User: The target is a bacterial protein containing a 4-vinyl reductase (4VR) domain. This sequence may cover only one domain: MEKFNFKWSDLGDLAEGRPNLGMDTSVEVYRLMQYTMRAVLEKEFGDQKTREILVKAGRLAGVEFCTNILDKSLEVNKFIAQLHEKLLEFKIGVLKVEKMDHDFVKVIVTVSEDLDCSGLPVSGNTVCDYDEGFFQGIFETYTSQNFVVKEIDCWSTGERTCRFTINKNLIEG

My starting antibody Fv, numbered sequentially along each chain, is: VH: QVQLVESGGNVVQPGRSLRLSCTASGFTFSKSAMHWVRQAPDKGLEWVAIILYDGYFKFYADSVKGRFTISRDNSKDTLYLQMNSLRAEDTAVYYCAKGGDRFTENWTADVWGQGTTVTVSS VL: DIQMTQSPSTLSASVGDRVTITCRASQSVGKKLAWYQQKPGKAPKLLIYKASNLQSGVPSRFSGSGSGTEFTLTISGLQPDDFATYYCQQYHGNDTFGQGTKVEIK

This is the structural model for those sequences.
Amino acid sequence: MEKFNFKWSDLGDLAEGRPNLGMDTSVEVYRLMQYTMRAVLEKEFGDQKTREILVKAGRLAGVEFCTNILDKSLEVNKFIAQLHEKLLEFKIGVLKVEKMDHDFVKVIVTVSEDLDCSGLPVSGNTVCDYDEGFFQGIFETYTSQNFVVKEIDCWSTGERTCRFTINKNLIEG
Amino acid sequence: QVQLVESGGNVVQPGRSLRLSCTASGFTFSKSAMHWVRQAPDKGLEWVAIILYDGYFKFYADSVKGRFTISRDNSKDTLYLQMNSLRAEDTAVYYCAKGGDRFTENWTADVWGQGTTVTVSS
Amino acid sequence: DIQMTQSPSTLSASVGDRVTITCRASQSVGKKLAWYQQKPGKAPKLLIYKASNLQSGVPSRFSGSGSGTEFTLTISGLQPDDFATYYCQQYHGNDTFGQGTKVEIK
């Protein structure tokens, strides 16, 4: 695995390595890995830096997911439909679109049964920083433009779906 | 064996409604996109609609948008086309088709049924 | 909707001939193009997807090429089973078919 340049192929040959157990594992195993990593990072670097790290990690995953799993050559409505299907296939969540303008200036999506946060107790804080990065990486790879992604509703803030704003970053250089 | 069997084709007057069904077998229906494609007598193929896995995303040809509704019942492995406000130009053989797999893509029509005939005439 | 225009509308050929059918899109569709074969009274059959990928079970004498707005289907060494009507389909946006090309025996 390249230490500084993550690629999809770094996930390895899972069919060869897991001939009997298959490609699935439990949500608990996934969350144990992510949540304990967050806890240690928060202790070492504080909340703000930890959130930034998780967004960056999510963005790497989103870029590779879009490049290897999604079809960037599709027209935008078909691309979003494919994203919905692939998130279901990977059991990441049920994506629905609340708002999407023609040029992606403002996009609002919900993710129900979100892998990262569904079922969490209310704490008053959003916790889906990895998902923010993930959507950022996907939309930036599809459009070749910059985006700002923020979670505005979460299980941990008292909602029953995760809601994200995905806005084109229109700041001129 | 993938099999798709259309039914519900009939002769109807303009302005009436008709519902087509397509029963699927031999594959995991809930993991396949499904298409309706039609062919008027002695004419070429015209795509009508597609519905994805869980039915959340549906796409329609402009010629039928607002009049036709595609739907699916994954518990019965059945695809539907509700056709309202029928016109003479809707006269055609209507094919049900299964979208492609991961390699041939959902957007192509991989396996087709034999068709059901809809005739709209006064 | 993206318009697809096929040429020729009808083509006469003999067994063993090389046949080429052209499909043009009104705007770029990348490689999101499929080819179908249809015989009278039968449902269509998918031949090629992604402009050049052969569907499983399709003979290697069929080939496709192109991207963007210009695409071709080539049949090398035409067989009696190949006399049929051929349709292109773009699936970049809402699906649209070309008007068809009938390949007839000379």
């Amino acid at each position: 695995m390249e230490k500084f340049n993550f690629k999809w192929s770094d996930l390895g040959d899972l069919a060869e390595g897991r001939p009997n157990l298959g490609m699935d594992t439990s949500v608990e195993v996934y969350r144990l890995m992510q949540y304990t990593m967050r806890a240690v990072l928060e202790k070492e670097f504080g909340d703000q830096k930890t959130r930034e790290i998780l967004v960056k990690a999510g963005r790497l995953a989103g870029v590779e997911f879009c490049t290897n799993i999604l079809d960037k050559s599709l027209e935008v409505n078909k691309f979003i439909a494919q994203l919905h299907e692939k998130l279901l296939e990977f059991k990441i969540g049920v994506l629905k679109v609340e708002k999407m303008d023609h040029d992606f200036v403002k996009v609002i999506v919900t993710v129900s049964e979100d892998l990262d946060c569904s079922g969490l107790p209310v704490s008053g804080n959003t916790v889906c920083d990895y998902d923010e990065g993930f959507f950022q990486g996907i939309f930036e790879t599809y459009t070749s433009q910059n985006f700002v992604v923020k979670e505005i509703d979460c299980w941990s803030t008292g909602e029953r779906t995760c809601r994200f704003t995905i806005n084109k970053n229109l700041i001129e250089g | 064996q993938v099999q798709l069997v259309e039914s519900g084709g009939n002769v109807v007057q303009p302005g009436r409604s008709l519902r087509l069904s397509c029963t699927a077998s031999g594959f995991t229906f809930s993991k396949s996109a499904m298409h309706w494609v039609r062919q008027a007598p002695d004419k070429g193929l015209e795509w009508v609609a597609i519905i994805l896995y869980d039915g959340y995303f549906k796409f329609y040809a402009d010629s039928v948008k607002g009049r036709f509704t595609i739907s699916r019942d994954n518990s019965k492995d059945t695809l539907y086309l509700q056709m309202n406000s029928l016109r003479a130009e809707d006269t055609a053989v209507y094919y049900c088709a299964k979208g492609g797999d991961r390699f041939t893509e959902n957007w192509t029509a991989d396996v087709w049924g034999q068709g059901t005939t809809v005739t709209v005439s006064s | 909707d993206i318009q697809m225009t096929q040429s020729p509308s009808t083509l006469s050929a003999s067994v063993g001939d090389r046949v080429t059918i052209t499909c043009r899109a009104s705007q770029s569709v990348g490689k999101k193009l499929a080819w179908y074969q249809q015989k009278p009274g039968k449902a269509p059959k998918l031949l090629i997807y992604k402009a050049s990928n052969l569907q499983s079970g399709v003979p290697s004498r069929f080939s496709g090429s192109g991207s963007g707005t210009e695409f071709t289907l080539t049949i090398s060494g035409l067989q009696p089973d190949d006399f049929a009507t051929y349709y292109c389909q773009q699936y970049h946006g809402n699906d649209t078919f070309g008007q068809g090309t009938k390949v007839e025996i000379k």

Where is the site?

Model: It is mostly helical, centered on target residues N77 to F90 and the preceding loop, D71 to E75. All structures and binding effects here come from computation, not measurement. Each variant is compared with the parent sequence, the best design so far.

User: Heavy-chain F57 rests on target I80, A81 and H84, and F59 on N77 and A81. What do F57Y and F59M do?

Model: Predicted binding is reduced. Y57 keeps those contacts, but M59 shifts to target K78, and heavy-chain Y56 loses its hydrogen bond to the target's V97 backbone. Methionine may cover the helix less well than a ring.

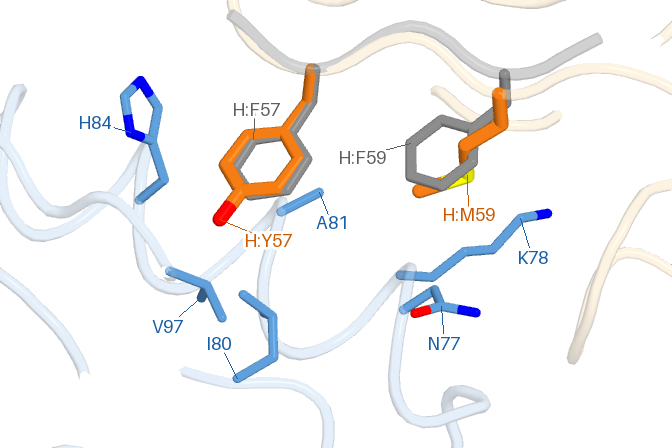
Heavy-chain F57Y and F59M by target N77, K78, A81 and H84, with old side chains gray, new ones orange and target residues blue. Only one of the repeated predictions is pictured each time, with dashes for its possible hydrogen bonds; some don't hold up in repeat predictions, and the text doesn't count them.

User: Heavy-chain Y56 has that hydrogen bond and lies against target H84 and K96. What about Y56W?

Model: Predicted affinity decreases sharply, and no reliable binding arrangement emerges. Tryptophan lacks the hydroxyl and may be too bulky here.

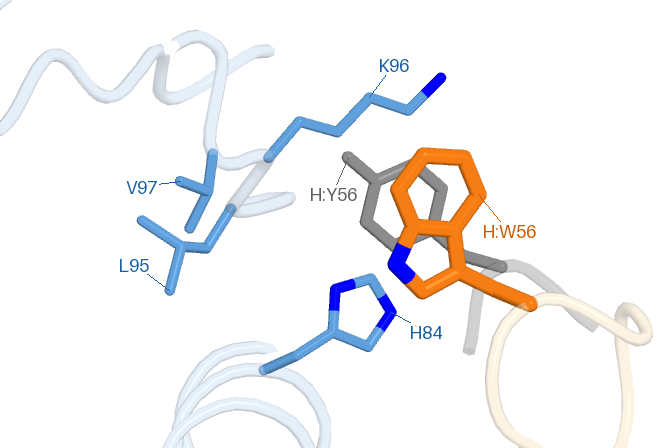
Heavy-chain Y56W near target H84, K96 and V97.

User: Suppose heavy-chain F59E replaces the ring over target N77 and A81, while light-chain Y91N alters a residue whose backbone hydrogen-bonds to target K78?

Model: That is expected to hurt badly. The antibody's placement becomes uncertain. Losing two aromatic rings probably strips away packing, though their shares can't be separated.

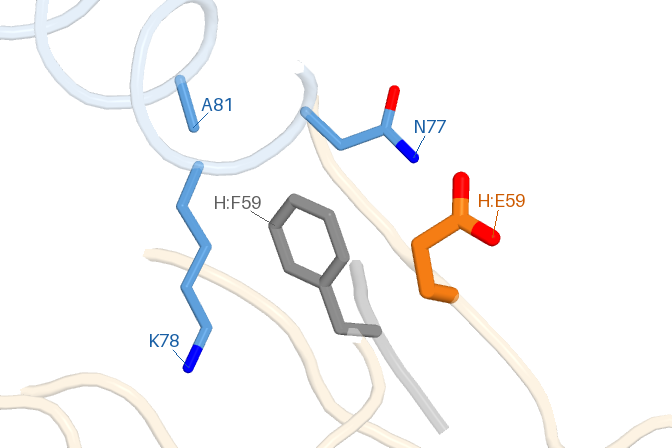
Heavy-chain F59E near target N77, K78 and A81.

User: Heavy-chain L52 only grazes target A81. How does L52F fare with F57K, which replaces the ring on I80, A81 and H84?

Model: Predicted binding is greatly reduced, with no dependable model of the complex. Phenylalanine may crowd the helix, or lysine's charge may suit that largely nonpolar patch poorly.

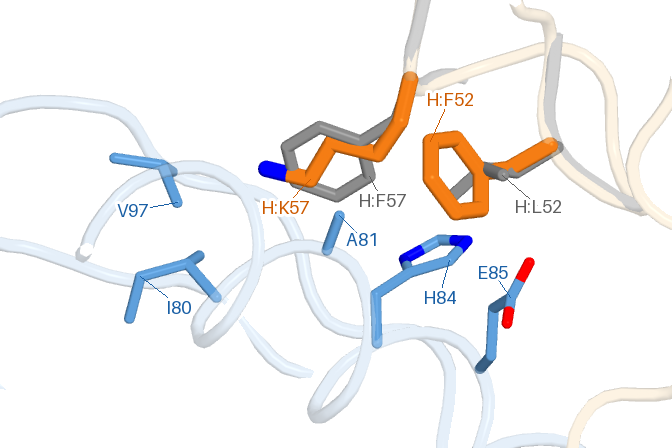
Heavy-chain L52F and F57K, overlaid on the parent's pose, near target I80, A81, H84 and E85.

User: Light-chain G93 hydrogen-bonds through its backbone to target K78. And G93R?

Model: It is expected to reduce affinity. Arginine reaches target E75, but the K78 bond disappears, as do neighboring light-chain H92's contacts with E75. This side chain seems to disturb the loop's fit.

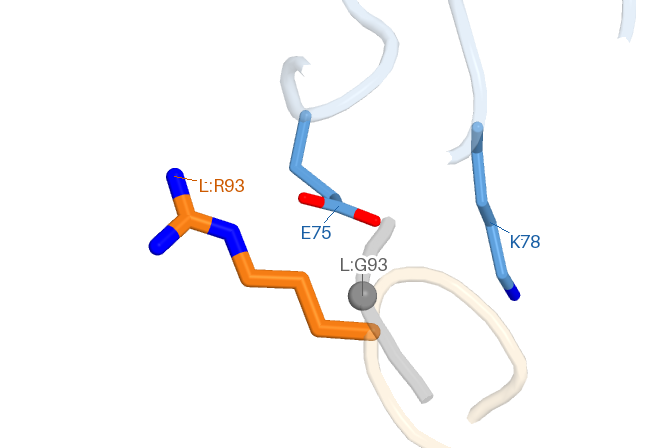
Light-chain G93R near target E75 and K78.

User: Heavy-chain D54 hydrogen-bonds to target H84, and F59 covers N77 and A81. What happens with D54Y and F59A?

Model: Predicted affinity decreases steeply, and the binding mode is unresolved. The pair plausibly sacrifices both a polar anchor and a packing surface.

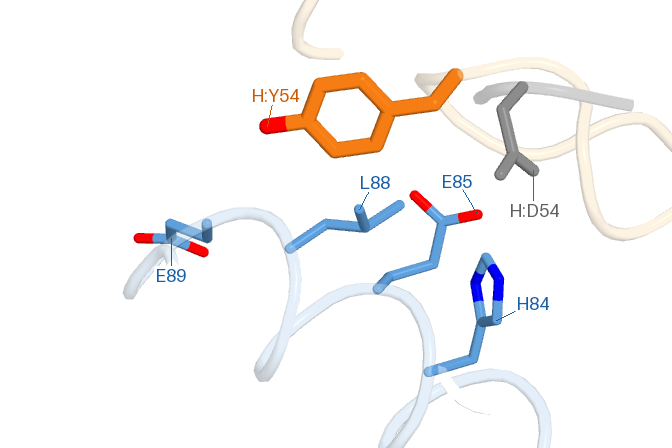
Heavy-chain D54Y near target H84, E85, L88 and E89.

User: Light-chain G30 has no stable contact, while K32 forms a salt bridge with target D71 and touches L74. What about G30K with K32A?

Model: Predicted binding is improved, and this variant becomes the parent sequence. Both new residues sit against target S73. Heavy-chain Y53, F59 and W107 gain contacts with target E85, K78 and A81 respectively, although Y56 loses its V97 bond. A smaller residue 32 may let the antibody settle better, but either change could be responsible.

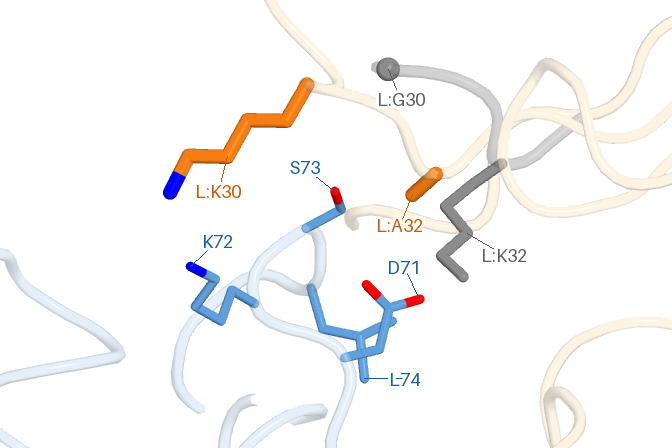
Light-chain G30K and K32A beside target D71, S73 and L74.

User: Heavy-chain L52 now touches target A81 and E85, and F57 still covers I80, A81 and H84. What do L52W and F57Q do?

Model: They are expected to hurt. W52 retains only E85, Q57 only A81, and neighboring residues lose contacts too. Extra bulk at 52 or the missing ring at 57 probably loosens the fit.

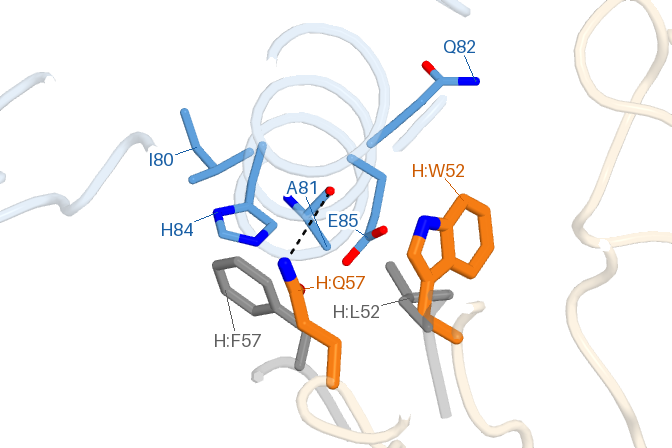
Heavy-chain L52W and F57Q near target A81, H84 and E85.

User: Heavy-chain Y53 leans on target E85, bonds to it through the backbone, and hydrogen-bonds to E89. What about Y53S?

Model: Predicted affinity increases greatly, so the parent sequence takes this change. Serine keeps the backbone bond and adds its own hydrogen bond to E85. Heavy-chain F103 gains packing on target F90, and heavy-chain E105 a hydrogen bond to target Q82. A short hydroxyl side chain probably satisfies the glutamate while letting other loops approach.

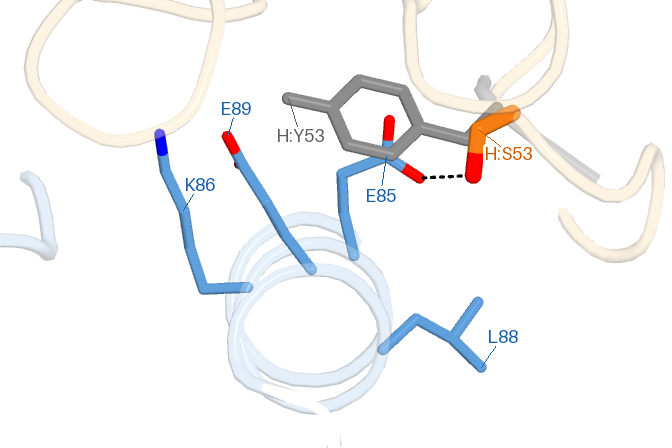
Heavy-chain Y53S near target E85 and E89.

User: Light-chain N53 makes no lasting target contact. Does N53T matter?

Model: Predicted binding is essentially unchanged, so the parent sequence stays. Threonine is also out of reach. A salt bridge appears between heavy-chain R102 and target D24, without evident benefit.

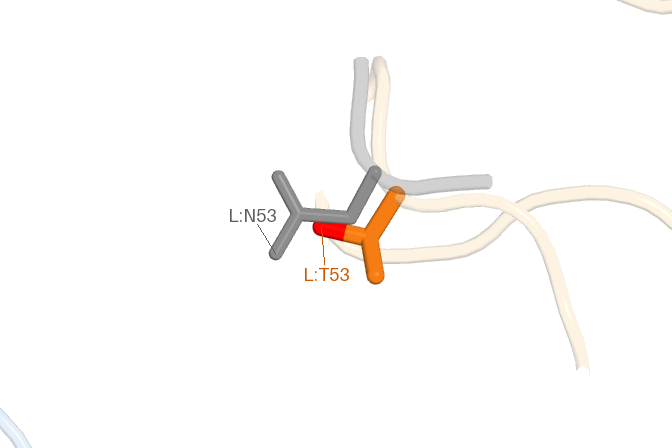
Light-chain N53T, with no target residue close enough to show.

User: Light-chain A32 touches target S73, while Y91 rests on L74 and bonds to K78 through its backbone. How about A32Q with Y91E?

Model: This variant is expected to reduce affinity. Q32 adds hydrogen bonds to target D71 and S73, but E91 keeps only the backbone bond, and heavy-chain residues 101 to 103 lose contacts. The new bonds apparently cannot offset the lost packing.

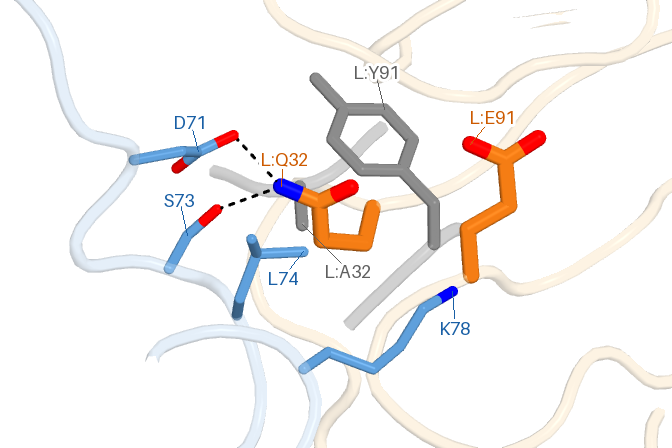
Light-chain A32Q and Y91E near target D71, S73, L74 and K78.

User: Heavy-chain D101's backbone hydrogen-bonds to target K86, and light-chain K30 touches S73. What follows from heavy-chain D101Y with light-chain K30P?

Model: Predicted affinity stays about level, and neither change is kept. Y101 trades the bond for packing on target E89, P30 still touches S73, and heavy-chain F103 moves from target F90 to W8. These exchanges may cancel out.

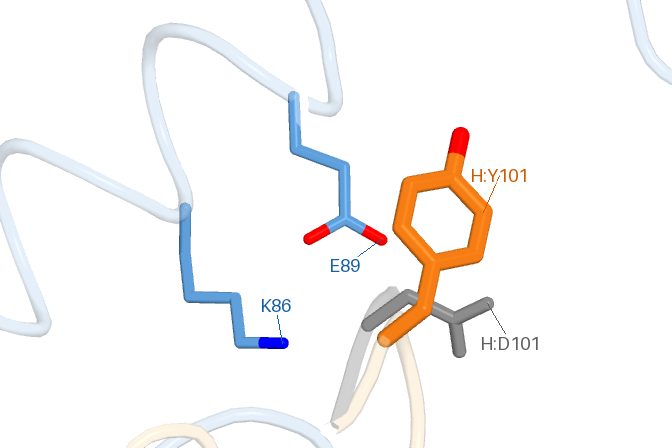
Heavy-chain D101Y near target K86 and E89.

User: With light-chain K30 on target S73 and G93 bonded to K78, what about K30R plus G93K?

Model: Predicted binding is roughly unchanged, leaving the parent sequence in place. R30 hydrogen-bonds to the target backbone at K72 and L74. K93 touches E75 and, unlike the earlier arginine, preserves the K78 bond, so glycine seems not to be essential. The contacts don't explain why the additions bring no gain.

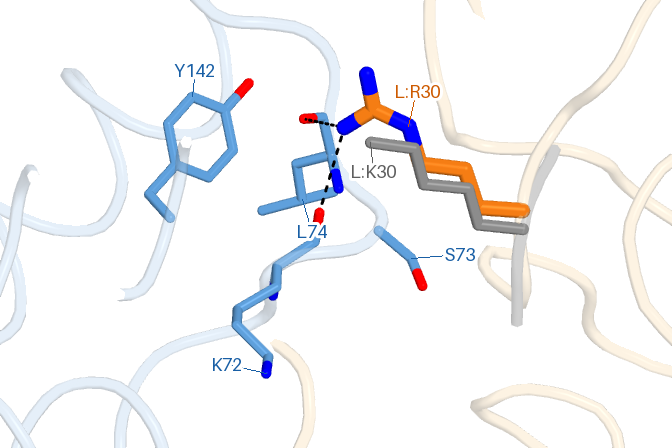
Light-chain K30R near target K72, S73 and L74.

User: Heavy-chain D54 bonds to target H84 and nestles against H84 and L88, while D101 bonds to K86. What do D54H and D101P do?

Model: Predicted affinity decreases. The antibody shifts, H54 bonds to target E85 instead of H84, and P101 loses steady contact. Heavy-chain Y56 and F59 slip off target K96 and N77. Losing the H84 anchor or stiffening the loop with proline could be the cause.

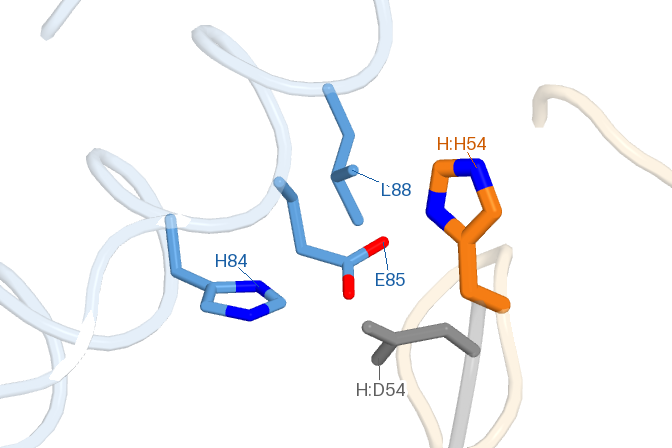
Heavy-chain D54H near target H84, E85 and L88.

User: Heavy-chain F57 lies on target A81 and H84, and N106 hydrogen-bonds to Q82. What about F57Y with N106L?

Model: The pair is expected to help and joins the parent sequence. Y57 keeps the same contacts, while L106 fits against target Q82 and E85. Heavy-chain R102 gains a salt bridge with target E89 and heavy-chain W107 reaches Q82, though F103 leaves target F90. Leucine may cover the nonpolar stems of those polar side chains, but neither change appears alone.

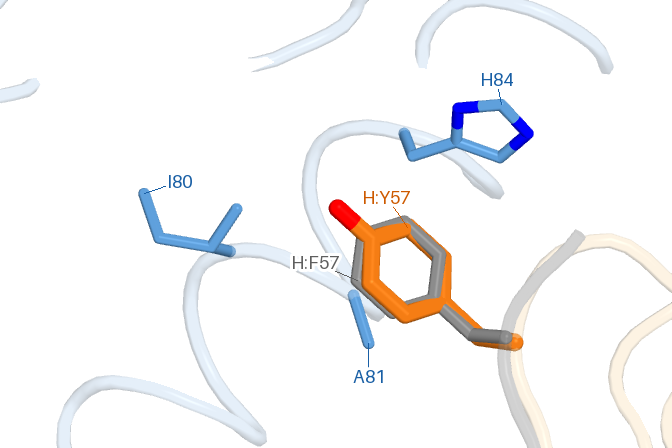
Heavy-chain F57Y near target I80, A81 and H84.

User: Which design comes out best?

Model: It carries heavy-chain Y53S, F57Y and N106L with light-chain G30K and K32A, and is predicted to bind far better than the start: VH: QVQLVESGGNVVQPGRSLRLSCTASGFTFSKSAMHWVRQAPDKGLEWVAIILSDGYYKFYADSVKGRFTISRDNSKDTLYLQMNSLRAEDTAVYYCAKGGDRFTELWTADVWGQGTTVTVSS VL: DIQMTQSPSTLSASVGDRVTITCRASQSVKKALAWYQQKPGKAPKLLIYKASNLQSGVPSRFSGSGSGTEFTLTISGLQPDDFATYYCQQYHGNDTFGQGTKVEIK

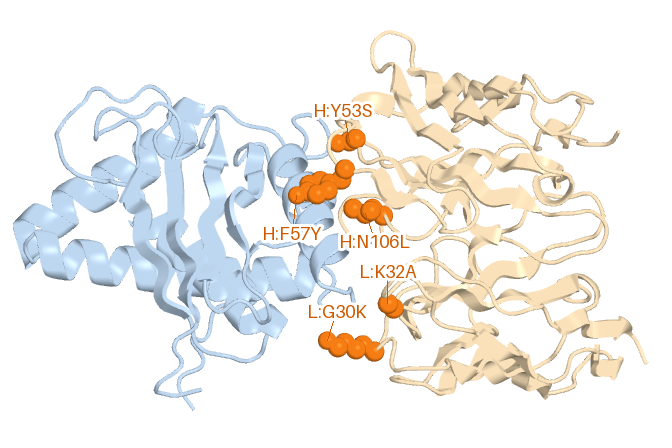
The final complex, target pale blue and antibody pale orange, with side chains that differ from the start as orange spheres.

User: So what does this target want?

Model: The predictions favor a snug cover over its helix: aromatic rings at heavy-chain 56, 57 and 59 along target N77, A81, H84 and K96, with leucine at 52 and aspartate at 54 bonding to H84. The clearest single gain is a small serine at heavy-chain 53, facing target E85.

Heavy-chain L106 and W107 add hydrophobic packing around target Q82, and heavy-chain R102 pairs with target E89. Light-chain residues 91 to 93 hold target S73, E75 and K78 largely through backbone bonds, while light-chain D95 supplies a negative charge for K78. Alanine at light-chain 32 appears sufficient, and light-chain 30 seems tolerant.

The predictions disfavor tryptophan at heavy-chain 56 and arginine at light-chain 93. Less certainly, because these changes come in pairs, they argue against enlarging heavy-chain 52 or 54 and against removing the rings at heavy-chain 57 and 59 or light-chain 91.